# Fitting a minibinder to a DUF2793 domain-containing protein

The surface covered by this binder ran along a helix of the target, a DUF2793 domain-containing protein, and continued onto a neighbouring loop and strands. Leucines and alanines made its middle oily, while aspartates and arginines added charge around the edges.

Target sequence: MPAVNDPCWRDASGVAALELPFRVTLPDGSTRTDPSQWSEDADVLAATGWARSTLTQADIDLLFPAPPAPSWLDAGYQTPDGWRLGWQADDVALLTGLYVLAARANQLGMTQPCVVTDMSGERHTLTFAEFEALMLAYGAARAAASAGGEA

Starting minibinder, 70 residues: SDEFDAALNDRFLDQLEEFFENMLENANPDQREKIEEILEILREIRESDDPEEKRELFRQIKRIFQEMPN

Co-folded model of the target and the binder:
Amino acid sequence: MPAVNDPCWRDASGVAALELPFRVTLPDGSTRTDPSQWSEDADVLAATGWARSTLTQADIDLLFPAPPAPSWLDAGYQTPDGWRLGWQADDVALLTGLYVLAARANQLGMTQPCVVTDMSGERHTLTFAEFEALMLAYGAARAAASAGGEA
Amino acid sequence: SDEFDAALNDRFLDQLEEFFENMLENANPDQREKIEEILEILREIRESDDPEEKRELFRQIKRIFQEMPN
């Protein structure tokens, strides 16, 4: 990774680059296609608007941006057993859809084990009672995280 | 409300299929007929490439299951 004050190129708009473009078009409409050669001619280089420069911290931040910070949704819900359920809209939809079906099966006397997949992809088989309790805790924690994140 | 809408990806369809297949073990003949209908609709959802068709088919599954005889 380059550092502050390392050599670079700067275009007419002030944007830094580590390498010159392969192809440039001069104001007269002509093109040049080998920066190892055209950059050595001071008149040609000036006509392109490119100049030798040195990197600032701002240049480095633009060339090598930090990854975006995770949203509160990316954290998810940590169960008491240490595994995590996702909080994204698709996760909520999947879990609530499964709960509606499991609750109906329970009303029919056809209670089913409920399989949930955590954020690492691991499957967990729960009784309906365990799944119902988990969904209440999951929903309450998500609502609390949403309120804290919004504020 | 969005809590009844599910992402209709392969992960969810696999879980639904397992859920309903397990139900067949204790189903009476009328319930079995309905569960087999649901499993067929799940195959149709998996084969569809139209998200609105998938959502309508899933609503169909929900209706059949809500109306299932006890």
């Amino acid at each position: 990774m380059p550092a502050v004050n390392d050599p670079c190129w700067r275009d007419a708009s002030g944007v830094a680059a580590l390498e010159l473009p392969f192809r440039v078009t001069l104001p007269d409409g002509s093109t040049r296609t080998d920066p190892s050669q055209w950059s050595e001619d001071a008149d040609v280089l000036a006509a392109t608007g490119w100049a030798r420069s040195t990197l600032t911290q701002a240049d480095i931040d633009l060339l090598f941006p930090a990854p975006p910070a995770p949203s509160w949704l990316d954290a998810g819900y940590q169960t008491p057993d240490g595994w995590r359920l996702g909080w994204q809209a698709d996760d909520v939809a999947l879990l609530t859809g499964l709960y509606v079906l499991a609750a109906r099966a329970n009303q029919l006397g056809m209670t089913q084990p409920c399989v949930v997949t955590d954020m690492s992809g691991e499957r967990h088989t729960l009784t309906f009672a365990e799944f119902e309790a988990l969904m209440l805790a999951y929903g309450a924690a998500r609502a609390a995280a949403s309120a804290g994140g919004e504020a | 409300s969005d809590e009844f809408d599910a992402a209709l990806n392969d992960r969810f369809l696999d879980q639904l299929e397992e859920f309903f297949e397990n139900m067949l073990e204790n189903a009476n003949p009328d319930q079995r007929e309905k569960i087999e209908e649901i499993l067929e609709i799940l195959r149709e959802i998996r084969e569809s490439d139209d998200p609105e068709e998938k959502r309508e088919l899933f609503r169909q599954i929900k209706r059949i299951f809500q109306e299932m005889p006890n």

Every structure and binding outcome here came from computation rather than experiment. Each variant was built on the best design so far, called the baseline, and compared with it. Residues belong to the binder unless marked as the target's.

## Helix 1 and the N-terminal loop

The first variant was R11→Y/M23→L. In helix 1, R11 had formed a salt bridge with target D91, and M23 had rested against target M110 and Q112. The edits left the predicted interaction essentially undisturbed, and the baseline stayed. Y11 met target L94 and hydrogen-bonded to target T117, perhaps offsetting the lost salt bridge. L23 kept methionine's partners and added a backbone hydrogen bond to target Q112.

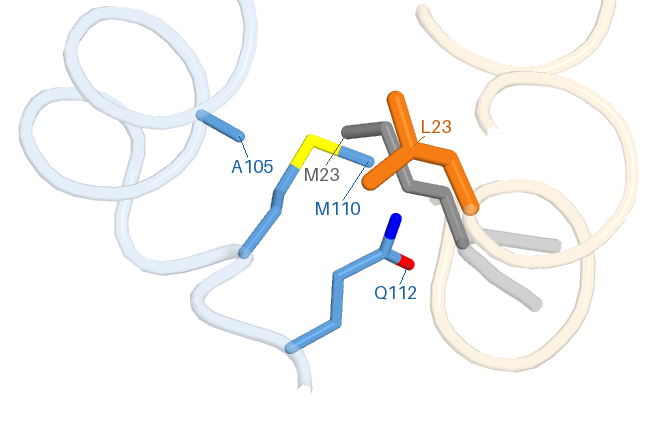
M23→L beside target A105, M110 and Q112, with the old side chain in gray, the new one in orange and target residues in blue. Each close-up shows one of several predicted models, with close polar atoms joined by dashes; some don't hold up in repeat predictions, and the text doesn't count them.

R11→V/F12→W/M23→S changed the same positions along with F12, which had leaned on target L94. This variant showed about the same predicted binding and was set aside. V11 touched target L94, W12 extended to target G97 and L101, and the S23 backbone bonded to target Q112. Further hydrogen bonds formed nearby, but the salt bridge at position 11 and some F20 and F65 contacts disappeared, so gains and losses may have cancelled.

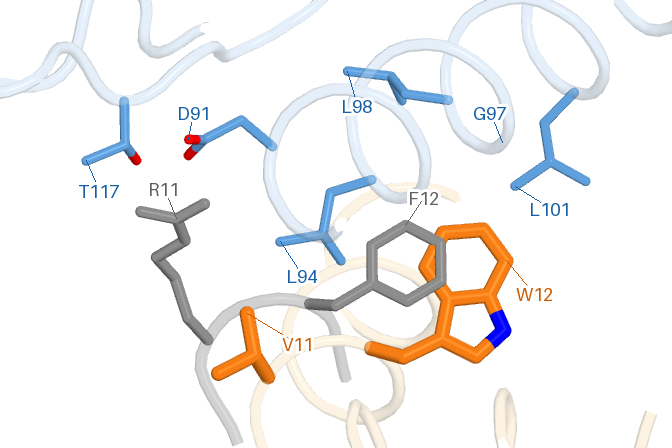
F12→W and R11→V with target D91, L94, G97, L98, L101 and T117.

Next came E3→Q/A6→F/Q66→G. In the N-terminal loop, E3 had grazed target A93 and A6 had lacked a regular partner, while Q66 in helix 3 had bonded through its backbone to target R104. Predicted affinity hardly moved, and the baseline stood. F6 settled against target A89 and D90 to no evident benefit. G66 preserved the bond to target R104, which needed no side chain.

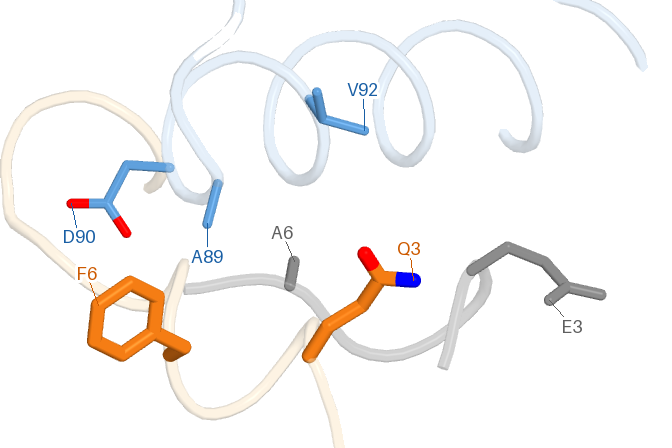
E3→Q and A6→F near target A89, D90 and V92, with the old binder laid onto the new pose.

## Around the target's helix and adjoining loop

Q31→Y/F65→Q involved helices 2 and 3. Q31 had touched target M110, and F65 had nestled among target L101, R104, A105 and L108. Modelled binding fell sharply, and the edits were dropped. The variant could not be placed reliably on the target. Putting a polar amide on a largely oily patch was a plausible cause, although the tyrosine could also have contributed.

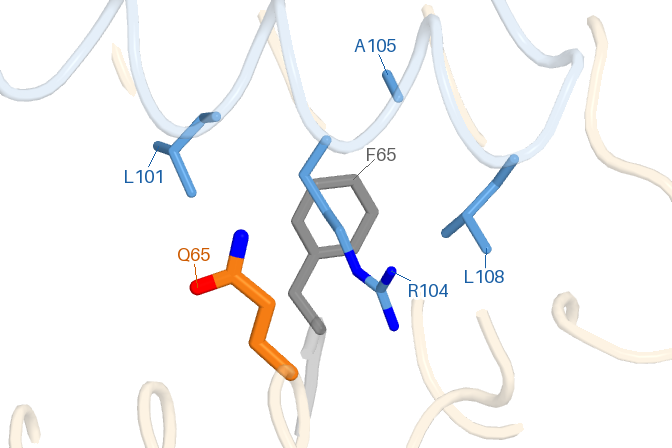
F65→Q with target L101, R104, A105 and L108.

N26→A shortened a helix 1 residue that had made no consistent contact. The prediction pointed to a neutral change, which was not kept. A26 only brushed target M110, and F65 lost its backbone bond to target R104, suggesting that neither the asparagine nor that bond was essential.

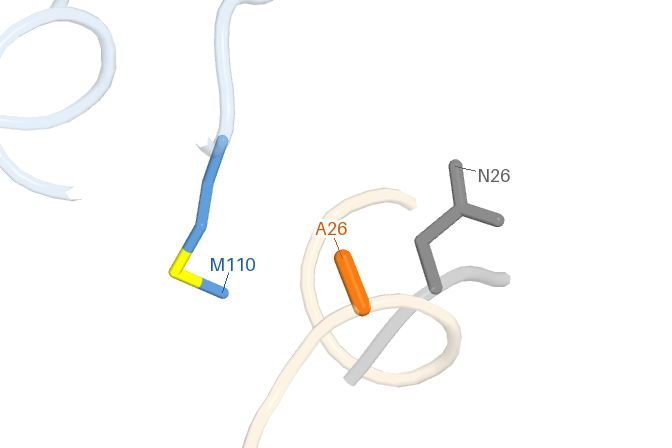
N26→A beside target M110.

In E3→H/F12→Y/F65→L, the old residues had skimmed target A93, touched target L94 and covered the target's L101 to L108 patch, respectively. The edits undermined the predicted interaction and were discarded. H3 reached target T96 and V100, and Y12 stayed on target L94. L65 held target L101 and R104 but not A105 or L108. Leucine may have been too small for the patch, though its effect was not isolated.

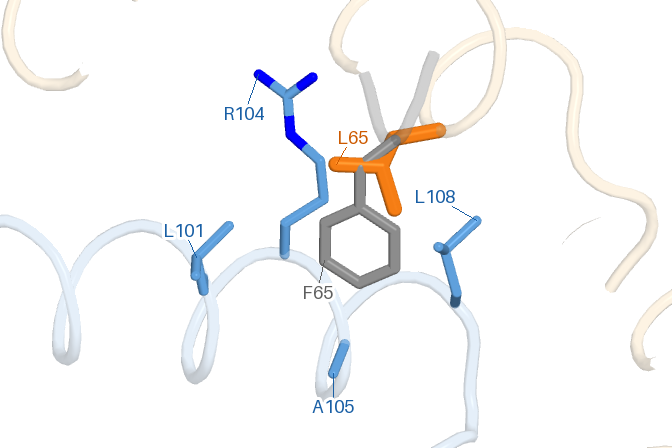
F65→L with target L101, R104, A105 and L108.

D5→N/P69→W edited loops at both ends of the binder. D5 had no lasting partner, and P69 had lightly touched target L108. This variant showed greatly reduced predicted binding and was rejected. No dependable pose emerged, and the sparse original contacts did not explain the loss.

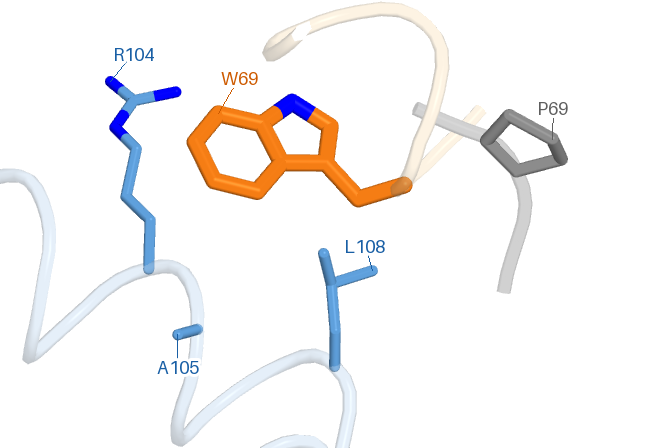
P69→W near target R104, A105 and L108.

F19→K replaced a helix 1 ring that had sat among target L98, L101, A102 and Q112. Predicted affinity was reduced, so F19 stayed. The bound arrangement became uncertain, but this lone edit tied the loss to position 19. A charged lysine probably paid too much to shed water among those hydrophobic side chains.

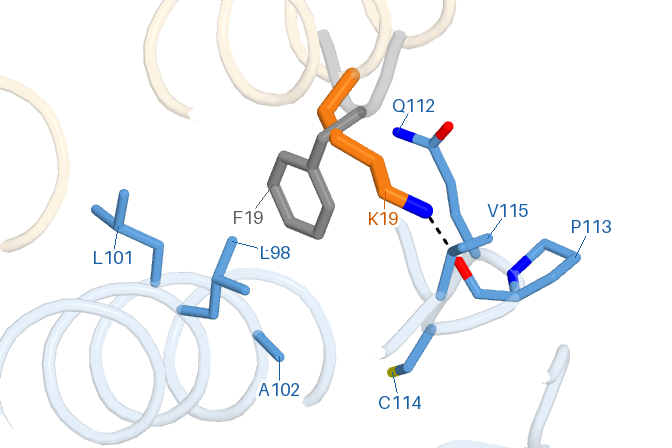
F19→K amid target L98, L101, A102 and Q112 through V115.

## The rim and centre of the interface

D2→L/E17→D altered the N-terminal loop and helix 1 at positions that had not steadily engaged the target. Modelled binding improved, and both edits entered the baseline. Neither new residue made a stable contact. Elsewhere, F12 gained target G97 and F65 lost its backbone bond to target R104. These shifts did not clearly explain the gain, and neither edit could be credited alone.

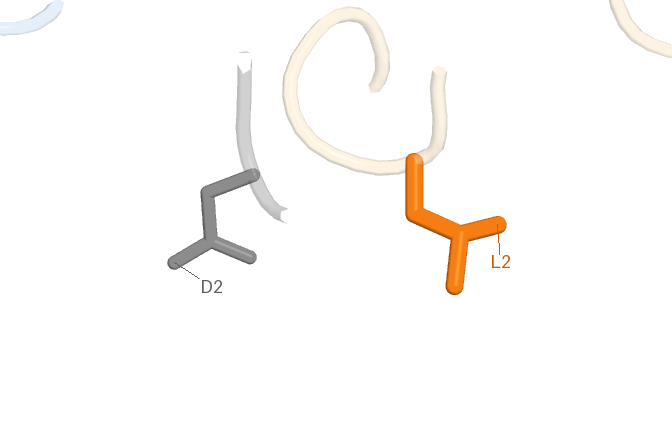
D2→L with the old binder laid onto the new pose and no target residue close enough to draw.

F12→L/F65→V exchanged rings for aliphatic side chains. F12 had covered target L94 and G97, and F65 still lay across target L101, R104, A105 and L108. The result was predicted to be a worse binder and was not adopted. L12 lost target G97, V65 lost target A105 and L108, and R11 let go of target D91 and L94. Oiliness apparently could not replace reach at one or both positions.

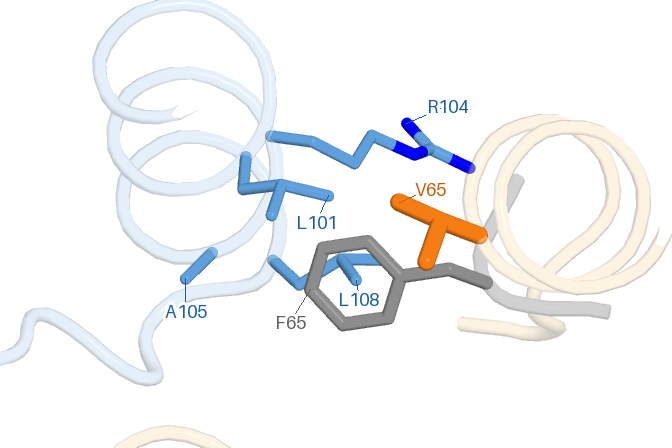
F65→V with target L101, R104, A105 and L108.

F4→M/A27→I changed loop residues: F4 had lain against target G97 and V100, and A27 had just reached target M110. The predicted interaction was about as strong as before, so the baseline held. M4 had no regular contact, whereas I27 pressed against target M110, possibly trading one hydrophobic contact for another.

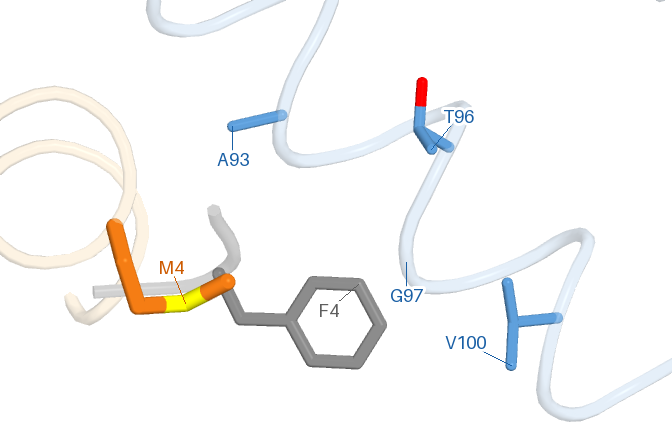
F4→M near target A93, T96, G97 and V100.

N9→H/F19→K/F20→Y followed. N9 had brushed target D90, F19 had occupied its site around target L101 and A102, and F20 had also touched target L101. The variant showed far weaker predicted binding and was dropped. It had no trustworthy pose. Lysine at 19 had already hurt alone, and the steeper fall hinted that the other edits added to the damage.

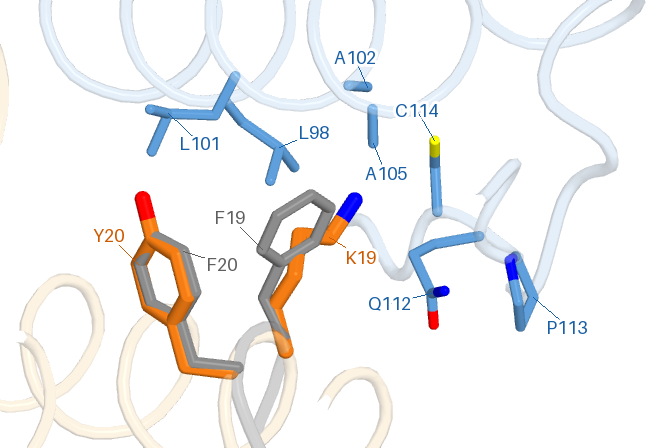
F19→K and F20→Y near target L98, L101, A102 and Q112, with the variant laid onto the earlier design's pose.

In A6→R/F20→Q/N22→L, A6 had been free of steady contacts, F20 had met target L101, and N22 in helix 1 had grazed target Q112. Predicted affinity dropped steeply, and the baseline remained. No reliable complex was available to inspect. Glutamine at 20 may have disrupted hydrophobic packing at the interface or within the binder, but the edits could not be separated.

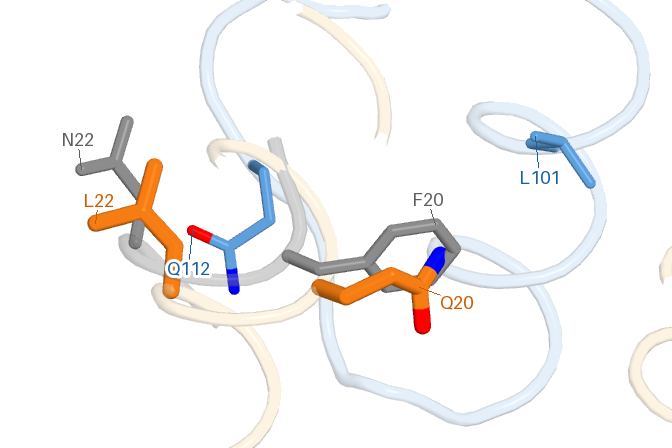
N22→L and F20→Q with target L101 and Q112.

K62→M removed a charge from helix 3, where lysine had made no sustained target contact. Modelled binding appeared unchanged, and the edit was left out. M62 reached target L101 while F4 lost target V100, perhaps an even exchange.

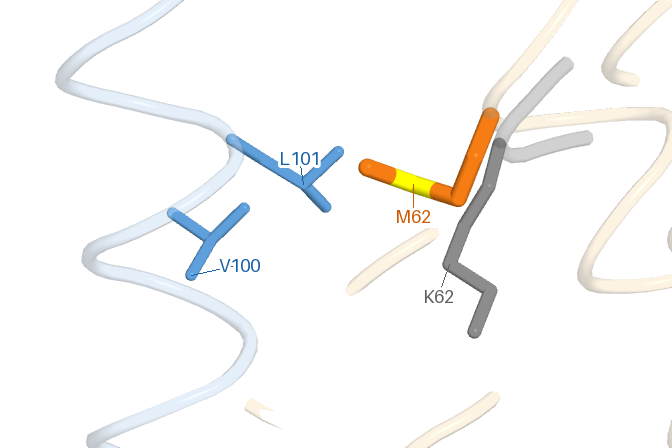
K62→M beside target V100 and L101.

## The target's loop, strands and aspartates

N22→F/E33→P/I35→V combined edits in helices 1 and 2. N22 had skimmed target Q112, I35 had skimmed target M110, and E33 had no regular partner. This was predicted to be a much better binder, and it became the baseline. F22 lay against target Q112 and P113, while the backbones of F19 and F65 gained bonds to target Q112 and R104, respectively. Aromatic rings often pack well against proline, making F22 a plausible contributor. P33 and V35 made no steady contact but could have adjusted the binder's shape.

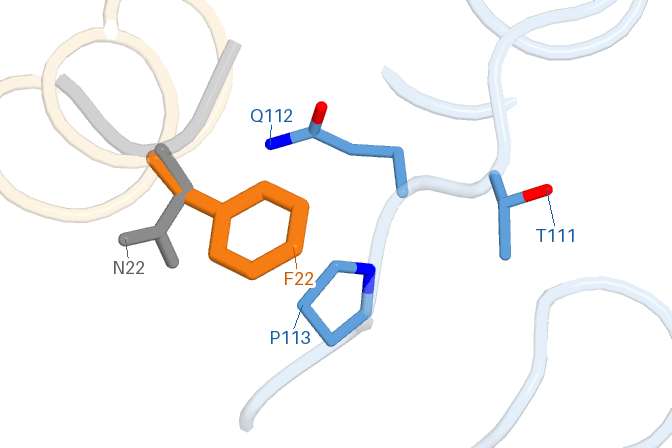
N22→F with target T111, Q112 and P113.

E18→W/F19→Y/F65→I came next. E18 had formed a salt bridge with R123 on a target strand, F19 had touched target L101, A102 and Q112, and F65 had covered target L101, R104 and A105. The edits severely undermined the predicted interaction and were rejected. With no credible pose, the lost salt bridge, a buried hydroxyl at 19 and the missing ring at 65 all remained possible causes.

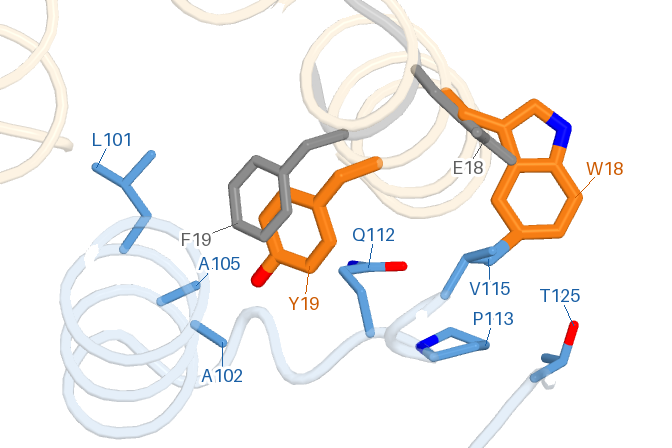
F19→Y and E18→W near target L101, A102, Q112, V115 and T125.

A7→N placed an amide in the N-terminal loop, where alanine had made no consistent contact. The variant showed improved predicted binding and was kept. N7 hydrogen-bonded to target D90, as did N9, although F20 lost touch with target L101. Asparagine can donate hydrogen bonds to a carboxylate, which likely helped secure the loop.

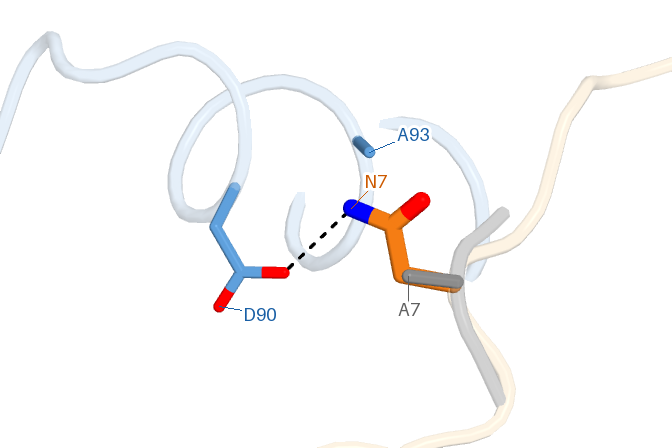
A7→N beside target D90 and A93.

## The whole interface

The best design carried D2→L/A7→N/E17→D/N22→F/E33→P/I35→V. It was predicted to bind far better than the starting design, and its interface was modelled with confidence.

Final sequence: SLEFDANLNDRFLDQLDEFFEFMLENANPDQRPKVEEILEILREIRESDDPEEKRELFRQIKRIFQEMPN

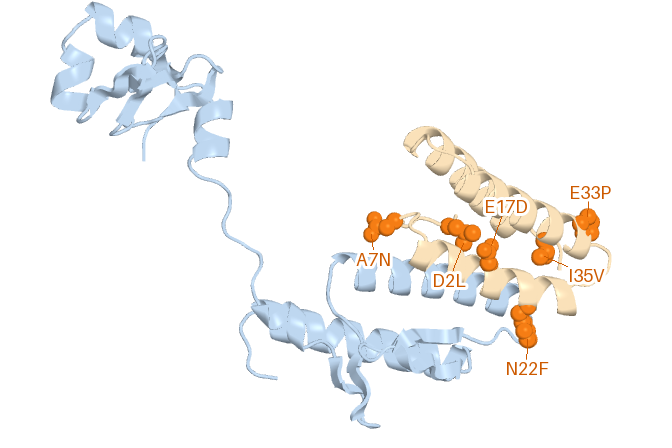
The final complex, with the target in pale blue, the binder in pale orange and side chains that differ from the start as orange spheres.

The predictions favored phenylalanines along the target's oily helix: F12 on target L94 and G97, F19 on target L101 and A102, and F65 on target L101, R104 and A105. In the best design, L2 and F4 extended this cover to target V100, and F22 added a ring against target P113.

Around the edges, they favored matching polar groups, most clearly N7 at target D90. R11 paired with target D90 and D91, E18 paired with target R123, and Q15 bonded to the backbone of target V115. Positions 11, 23 and 66 tolerated replacement in combined edits, as did position 12 with tryptophan, but extra contacts often brought no predicted gain.

The clearest thing to avoid was lysine at 19. Every variant that removed the ring at 65 or made position 20 more polar also lost predicted affinity, as did D5→N/P69→W, though none of those edits was tested alone. Overall, the predictions favored keeping the central rings intact and building outward onto the target's loop and acidic edge.